Design review: a 65-residue minibinder against a Rieske domain-containing protein

The target is a Rieske domain-containing protein from Pseudomonadota, possibly one domain of a longer chain. Rieske domains typically hold an iron-sulfur cluster. No binding was measured: the structures and the outcomes below are both the output of computer prediction.

Target sequence: MSQAWKQYRSAPQPGTRLMRFEELPPGDTRSLTLQSENGSFPLLLLRLDEIPLAYVNACPHQYLPLDQRGKRVLSQDGEALRCTNHDATFSARTGEGLSGHGEGCALDPVPLSVDDDGWLVIGNAE
Starting design: SNFGVEFYYDILEKVRERYRAGEDPGDLAENARQLMQFFRDQGVSDDHPLMRRFQELYDQLRRDQ

A model of the two together, with the target as the first chain:
């Protein structure tokens, strides 16, 4: 997994709790602005087949939040994320650009795990 | 909380630095305008120190065009 998310000044520490996994519904995305020691860190969260995924909520084309216009970001089949501001799509599973202004770009993935108490946590399991 | 204002401000400043080094920045002034409007819609006051810094960045971006 890319480590680009760590390059942001406000990147959170591994182990930071976000929300309960059961509160992240499948079939849509949820934005969450996490408060870290060094500032705000905007995340886009989603759940695909019981797998929690996260990306930095900044479209690499124009650096706007993907969900700025309030429209649905996740495609109906769950395979793509759409930037609601511009013609750009990305793989929901990897963040790699698929079409439009997303081609040649990628979202910055943020590793997640689920702890023993059912919380989504920044970082890989272990 | 600042709703991520500083996060997006820092990104735009880095892109602006690359433009001065010869890269095509796209329409950075329009990006800044859209971000400020997004933060206003979230309830961030124009008098908030980070929003004033964002306004200054927007004004500079317009002059550079």
């Amino acid at each position: 997994m890319s480590q680009a998310w760590k390059q942001y000044r406000s990147a959170p520490q591994p182990g930071t709790r976000l929300m309960r996994f059961e509160e992240l519904p499948p079939g849509d995305t949820r934005s969450l602005t996490l408060q870290s020691e060094n500032g705000s860190f905007p995340l886009l969260l989603l759940r695909l087949d019981e797998i929690p995924l996260a990306y930095v909520n900044a479209c690499p084309h124009q650096y706007l939040p993907l969900d700025q216009r309030g429209k649905r970001v996740l495609s109906q089949d769950g395979e793509a994320l759409r930037c609601t501001n511009h013609d750009a799509t990305f793989s929901a599973r990897t963040g790699e650009g698929l079409s439009g202004h997303g081609e040649g770009c990628a979202l910055d993935p943020v590793p997640l795990s689920v702890d023993d108490d059912g919380w989504l946590v920044i970082g890989n399991a272990e | 909380s600042n709703f991520g204002v500083e996060f997006y401000y820092d990104i735009l400043e880095k892109v602006r630095e690359r433009y001065r080094a010869g890269e095509d920045p796209g329409d950075l002034a329009e990006n800044a305008r859209q971000l400020m409007q997004f933060f206003r819609d979230q309830g961030v006051s124009d008098d908030h120190p980070l929003m004033r810094r964002f306004q200054e960045l927007y004004d500079q971006l317009r002059r550079d065009q």

The site is a mostly nonpolar surface with polar edges. Phe41, Pro42 and Val56 lie in the target's strands, beside Ala58. Tyr63, Leu64 and Pro65 form a second greasy stretch in a loop, with Gln62 and Gln68 nearby. Arg9 brings a positive charge, and Ser40 offers hydrogen bonds at the edge.

In the starting model, the binder's first two helices covered this surface. On helix 1, Phe7 packed against the target's Tyr8, Phe41, Pro42 and Val56, Asp10 formed a salt bridge with Arg9, and Ile11 and Val15 lay against Tyr63. On helix 2, Asn31 bonded to Gln62, Gln34 and Leu35 packed on Leu64, and Phe38 covered Pro65 and Gln68. Each mutant below was built on the template, meaning the best design up to that point.

1. The first mutant carried a single mutation, alanine 32 to valine, in helix 2. It came out far ahead of the starting design in the prediction and became the template. Neither side chain had a steady contact with the target, so the gain did not come from a new touch at this position. Elsewhere, the binder's Phe7 added packing on the target's Ala58 and Glu6 packed on Arg9, while the binder's Tyr8 lost its contacts with Pro42, Pro65 and the backbone of Asn57. These mixed shifts do not clearly explain so large an effect.

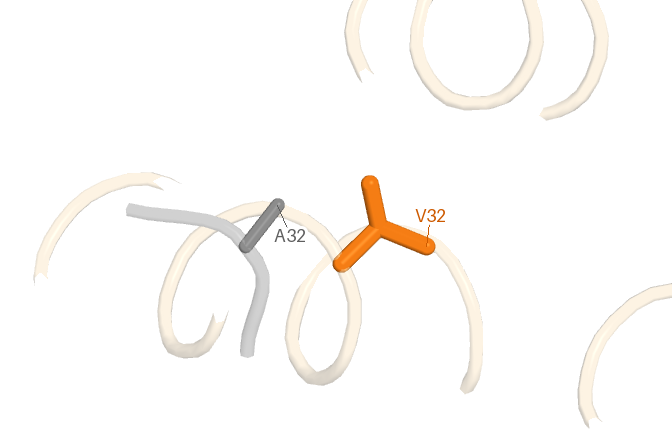
Alanine 32 to valine, with the old side chain in gray and the new one in orange; no target residue, which would be blue, is close enough to be drawn. The close-ups each come from a single predicted structure, whose polar contacts are dashed; the text follows the consensus of the predictions, so the two can differ.

2. Two mutations were combined here: glutamine 34 to glutamate in helix 2 and histidine 48 to aspartate in a loop. The model saw essentially no change, and the template stayed. Gln34 had packed on the target's Leu64; Glu34 instead hydrogen-bonded to His86. Position 48 had no steady target contact in either form. A polar contact for a packing one may have been an even trade.

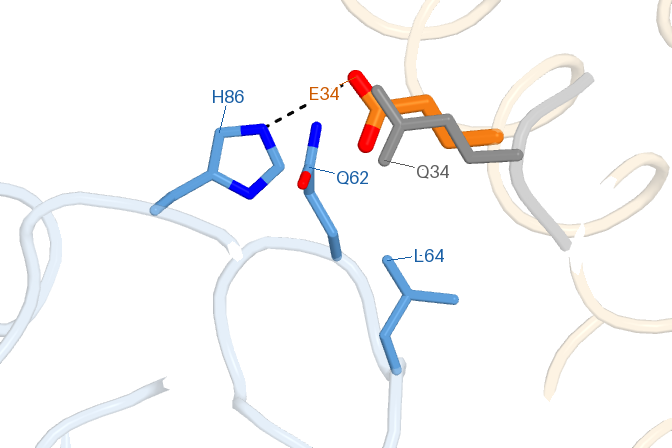
Glutamine 34 to glutamate, shown with the target's Gln62, Leu64 and His86.

3. Leucine 35 to tryptophan, in helix 2, was predicted to impair binding severely, so the template was kept. Leu35 had packed on the target's Tyr63 and Leu64. Trp35 kept both contacts and even gained a side-chain hydrogen bond to the backbone of Gln62. The losses were elsewhere: the binder's Phe7 no longer reached Phe41 or Ala58. The much bulkier ring was probably hard to fit without disturbing the rest of the interface.

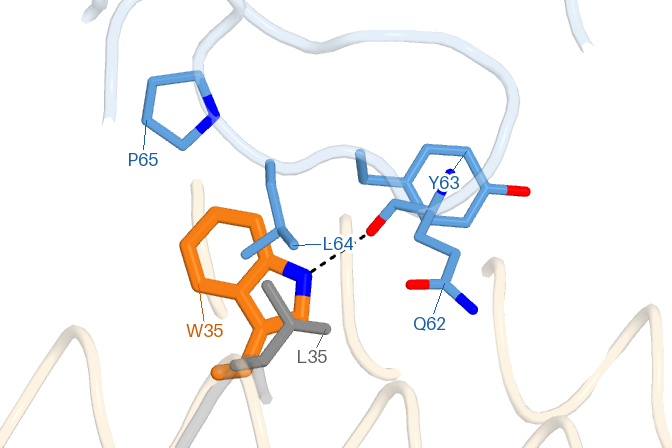
Leucine 35 to tryptophan, shown with the target's Gln62, Tyr63, Leu64 and Pro65.

4. This mutant joined aspartate 10 to asparagine with isoleucine 11 to alanine, neighbors on helix 1. It was far less likely to bind, by the model, and the template stood. Asp10 had packed on the target's Tyr8 and Arg9 and held Arg9 through a salt bridge and a hydrogen bond to its backbone; Ile11 had packed on Tyr63. The mutant was not placed on the target with any confidence, so its new contacts cannot be read. Asparagine has no charge to offer Arg9, and alanine has less nonpolar surface for Tyr63, but the pair does not show which change mattered.

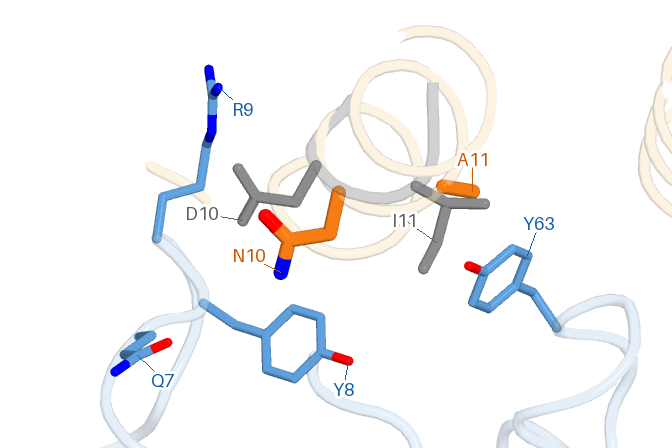
Aspartate 10 to asparagine and isoleucine 11 to alanine, laid onto the template's pose, with the target's Gln7, Tyr8, Arg9 and Tyr63.

5. Arginine 18 to lysine, on helix 1, left the prediction about level, and the template did not change. Arg18 had bonded to the backbone of the target's His61 and to Tyr63, while also packing on Tyr63. Lys18 kept all of this and added a bond to the backbone of Pro60. Nearby, the binder's Asn31 switched its hydrogen bond from the backbone of Gln62 to its side chain. Both residues are long and positively charged, which probably explains why they were interchangeable.

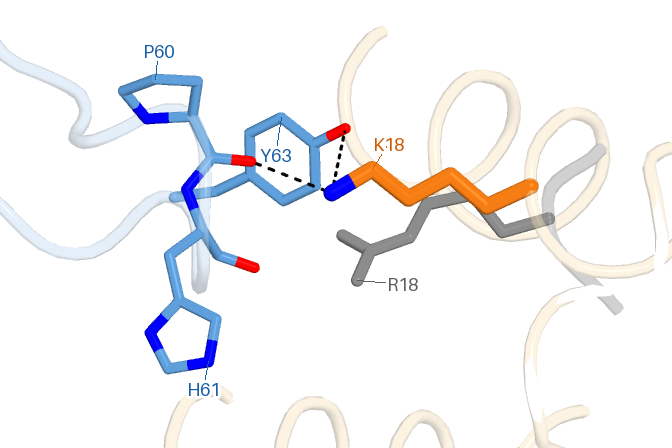
Arginine 18 to lysine, shown with the target's Pro60, His61 and Tyr63.

6. Aspartate 10 to glycine was paired with glutamine 34 to histidine. The result was much the same as the template, which was retained. Gly10 lost every steady contact Asp10 had made, including the salt bridge with the target's Arg9, and the binder's Glu6 stopped packing on Arg9. His34 exchanged packing on Leu64 for a hydrogen bond to Gln62. In return, Glu6 bonded to both the side chain and backbone of Ser40, and the backbone of Val5 also bonded to Ser40. These new polar contacts may have offset the losses, though the pair cannot be separated.

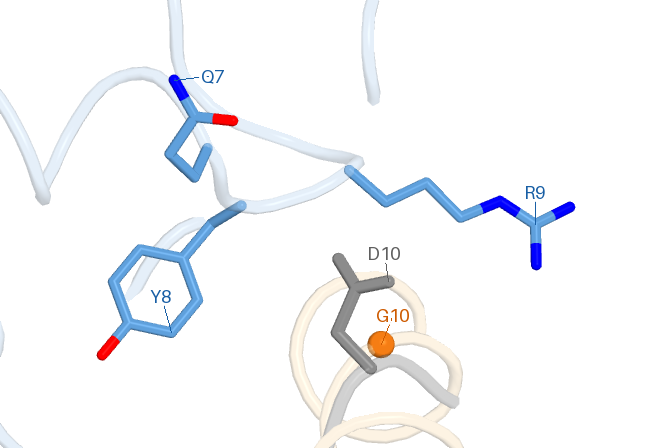
Aspartate 10 to glycine, shown with the target's Gln7, Tyr8 and Arg9.

7. Two helix 1 mutations came together: aspartate 10 to tryptophan and valine 15 to proline. The mutant fell far behind in the prediction, leaving the template in place. Asp10 had carried the contacts with the target's Tyr8 and Arg9, and Val15 had packed on Tyr63. No trustworthy placement was predicted for the mutant, so there are no new contacts to compare. Proline is poorly suited to the middle of a helix, and tryptophan removes the negative charge facing Arg9; either could have contributed.

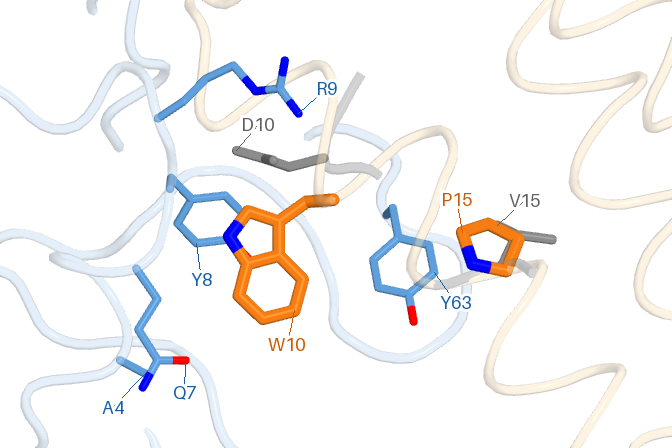
Aspartate 10 to tryptophan and valine 15 to proline, laid onto the template's pose, with the target's Ala4, Gln7, Tyr8, Arg9 and Tyr63.

8. Phenylalanine 3 to aspartate, in the leading loop, was made with arginine 53 to glutamate in helix 3. The pair was predicted to improve binding by a clear margin and became the new template, on top of valine 32. Phe3 had only brushed the target's Ser40, and Asp3 had no steady contact; position 53 touched nothing on the target before or after. Elsewhere, the backbone of the binder's Gly4 bonded to Ser40 and Tyr9 packed on Arg9, while the backbone of Asn2 lost its bond to Gln35. Little nonpolar contact was given up at position 3, but how the two mutations share the gain is unknown.

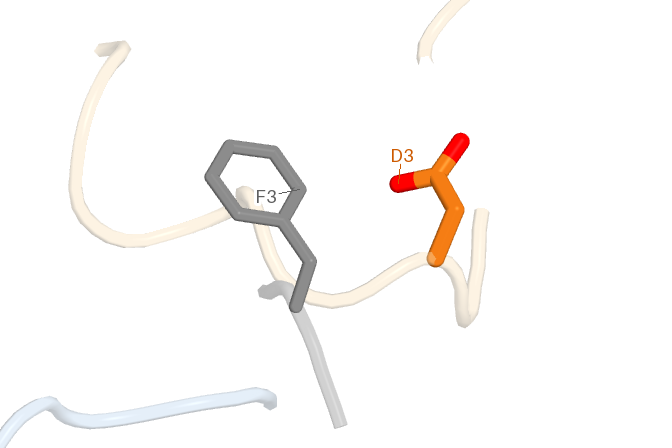
Phenylalanine 3 to aspartate, with the old binder laid onto the new pose; no target residue is close enough to be drawn.

9. Phenylalanine 38 to isoleucine, in helix 2, came out behind in the prediction, plainly though not drastically, so the template of Val32, Asp3 and Glu53 was kept. Phe38 had packed on the target's Leu64, Pro65 and Gln68. Ile38 held on to Leu64 and Gln68 but lost Pro65. Isoleucine is nonpolar too, but smaller and not aromatic, so it probably covered this patch less fully.

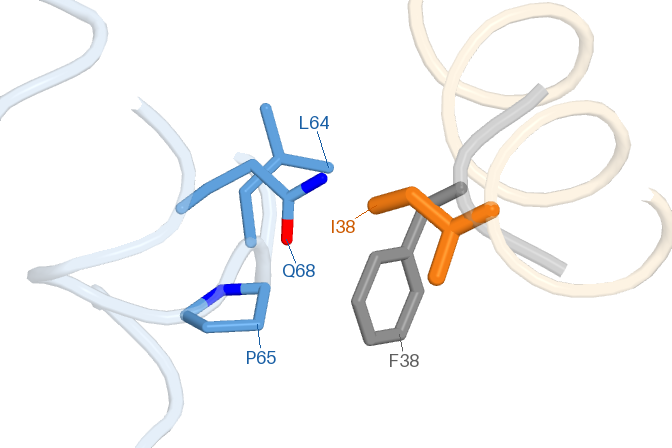
Phenylalanine 38 to isoleucine, shown with the target's Leu64, Pro65 and Gln68.

10. Glutamine 34 to glutamate, this time alone, made no real difference to predicted binding, and the template remained. Both side chains packed on the target's Leu64, and no other contact changed. The added negative charge appeared to be tolerated here.

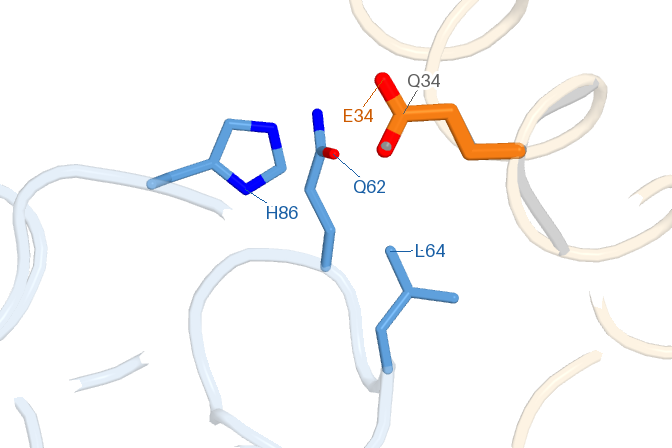
Glutamine 34 to glutamate, shown with the target's Gln62, Leu64 and His86.

11. Glutamine 34 to glutamate and histidine 48 to aspartate were then combined on the current template. This mutant was less likely to bind, by the model, and was not carried forward. Glu34 kept its packing on the target's Leu64 and added a hydrogen bond to His86. Position 48 still had no steady contact, but the binder's Tyr9 lost its packing on Arg9. Since glutamate 34 alone had been neutral, the drop probably involved aspartate 48, either by itself or through the combination.

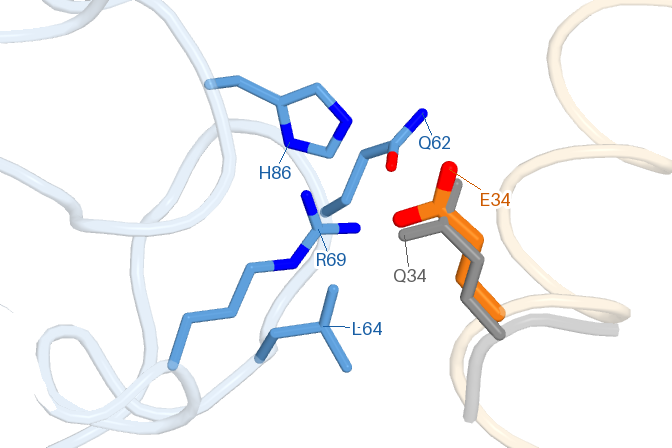
Glutamine 34 to glutamate in the double mutant, shown with the target's Gln62, Leu64, Arg69 and His86.

12. Aspartate 10 to leucine was joined with leucine 35 to asparagine. Predicted binding fell sharply, and the template was unchanged. Asp10 had held the target's Arg9 and packed on Tyr8, and Leu35 had packed on Tyr63 and Leu64. The model could not settle on a reliable position for the mutant. The pair put a nonpolar residue where a charge had met Arg9 and a polar one where a greasy side chain had met Leu64; both are plausible causes, and neither is isolated.

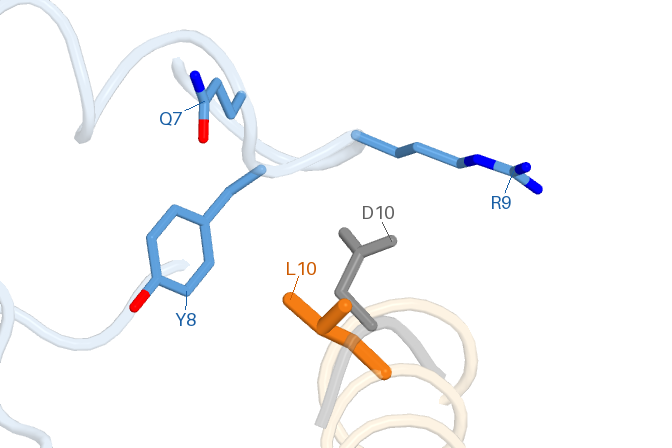
Aspartate 10 to leucine, shown with the target's Gln7, Tyr8 and Arg9.

13. Phenylalanine 39 to leucine, in helix 2, was predicted to bind about as well as the template, which stayed. Neither residue had a steady target contact. The neighboring Phe38 lost its packing on the target's Leu64, evidently at little cost. One large nonpolar side chain had replaced another away from the interface, which fits the small effect.

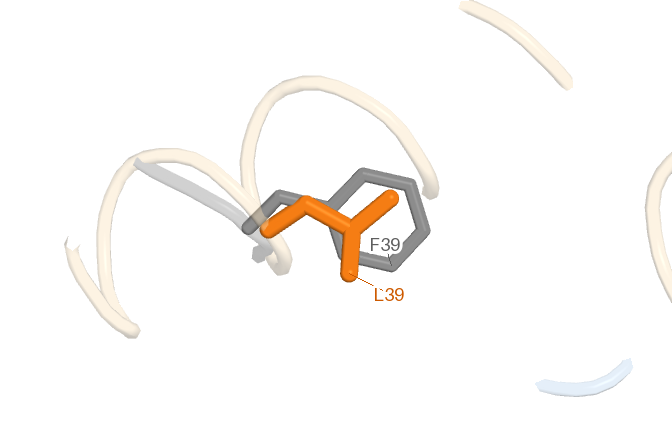
Phenylalanine 39 to leucine; no target residue is close enough to be drawn.

14. Valine 5 to threonine, in the leading loop, accompanied glutamine 34 to glutamate. The prediction barely moved, and the template was retained. The backbone of Val5 had hydrogen-bonded to the target's Ser40, whereas Thr5 only grazed that residue. Glu34 packed on Leu64 as Gln34 had. Losing that one backbone bond was apparently tolerable, at least in this pair.

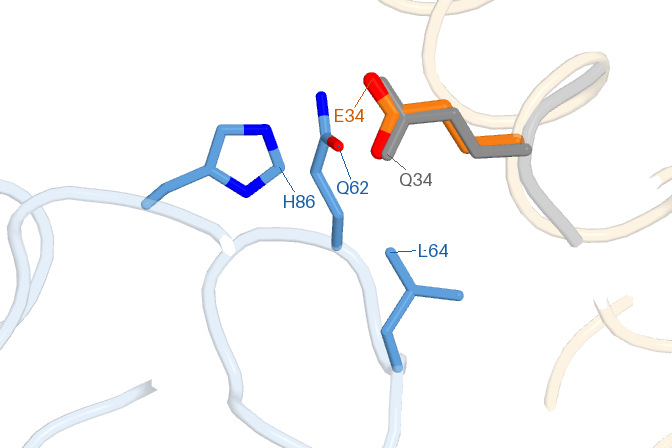
Glutamine 34 to glutamate in the mutant that also carries threonine 5, shown with the target's Gln62, Leu64 and His86.

15. Glutamine 34 to glutamate was next paired with arginine 52 to glutamine in helix 3. The mutant ranked level with the template, which did not change. Position 34 again packed on the target's Leu64 in both forms, and position 52 had no steady contact in either. With the interface intact, a neutral result is unsurprising.

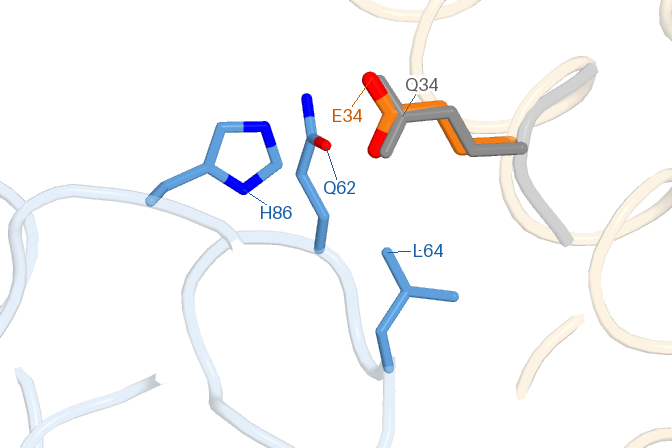
Glutamine 34 to glutamate in the mutant that also carries glutamine 52, shown with the target's Gln62, Leu64 and His86.

16. Phenylalanine 7 to leucine and isoleucine 11 to threonine were made together on helix 1. The model judged this mutant far less likely to bind, and the template held. Phe7 had packed on the target's Tyr8, Phe41, Pro42, Val56 and Ala58, and Ile11 on Tyr63. The mutant had no dependable predicted pose. Leucine lacks the aromatic ring and threonine is more polar than isoleucine, so both probably weakened the nonpolar contact, in shares the pair does not reveal.

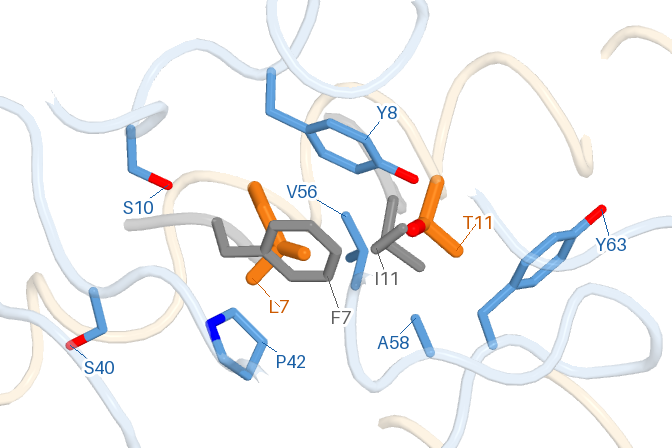
Phenylalanine 7 to leucine and isoleucine 11 to threonine, shown with the target's Tyr8, Ser10, Ser40, Pro42, Val56, Ala58 and Tyr63.

17. Histidine 48 to aspartate was tested by itself. It was predicted to impair binding, and the template stayed. Position 48 touched nothing on the target in either form. The binder's Gln34 gained hydrogen bonds to Gln62 and His86, but Tyr9 lost its packing on Arg9. That loss may have contributed, although the contacts do not fully account for the result.

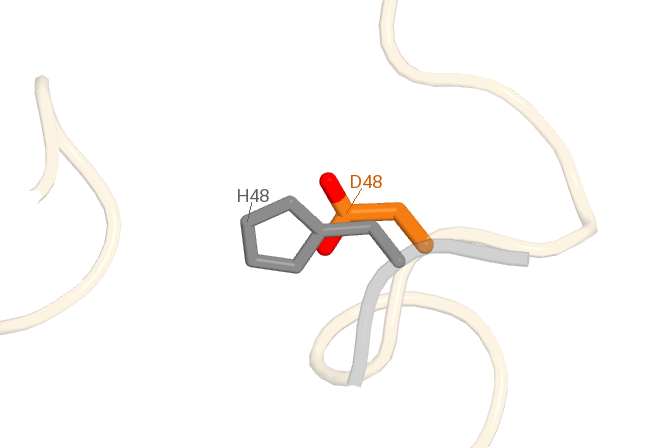
Histidine 48 to aspartate; no target residue is close enough to be drawn.

18. Phenylalanine 7 to valine, made alone, ended far behind the template in the prediction and was not adopted. Val7 still packed on the target's Tyr8 and Pro42 but lost Phe41, Val56 and Ala58. The binder's Tyr8 gained a hydrogen bond to the backbone of Tyr63, which did not make up the difference. Valine is probably too small to fill the space the aromatic ring had occupied.

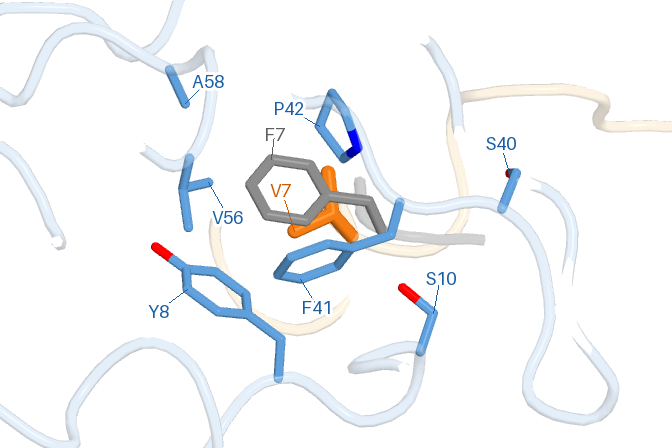
Phenylalanine 7 to valine, shown with the target's Tyr8, Ser10, Ser40, Phe41, Pro42, Val56 and Ala58.

The best design overall was therefore the template from the eighth mutant, carrying valine 32, aspartate 3 and glutamate 53. It was predicted to be far more likely to bind than the starting design, and its modelled interface was confident.

Final design: SNDGVEFYYDILEKVRERYRAGEDPGDLAENVRQLMQFFRDQGVSDDHPLMREFQELYDQLRRDQ

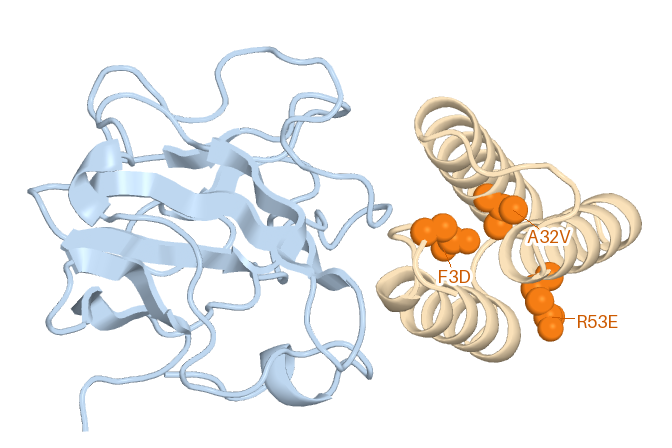
The whole final complex, with the target in pale blue, the binder in pale orange and the side chains that differ from the start as orange spheres.

What this target wants from a binder, as far as the predictions go, is a well-filled nonpolar contact framed by polar ones. They most clearly favor phenylalanine at position 7, against the target's Phe41, Pro42, Val56 and Ala58: valine alone was far worse, and leucine failed alongside threonine 11. At position 35 they favor leucine against Tyr63 and Leu64, since tryptophan was far worse alone and asparagine failed in a pair. Phenylalanine 38 is also favored over isoleucine, with Pro65 the contact that was lost.

Nonpolar residues at 11 and 15 suit Tyr63 in the model, but their replacements were only tried in failing pairs. Aspartate 10 matches the positive charge of Arg9, yet it is not proven essential: glycine was neutral with histidine 34, while asparagine, leucine and tryptophan failed beside other mutations. At 18, a long positive side chain is favored, either arginine or lysine. Position 34 is permissive, with glutamate neutral alone.

Away from the direct contacts, the predictions favor valine at 32, and aspartate 3 with glutamate 53 as a pair. They advise against aspartate at 48 in the final design, although it was neutral with glutamate 34 in the earlier template. Above all, they favor keeping the large nonpolar side chains at 7, 35 and 38, and avoiding replacements that leave gaps or crowd the surface.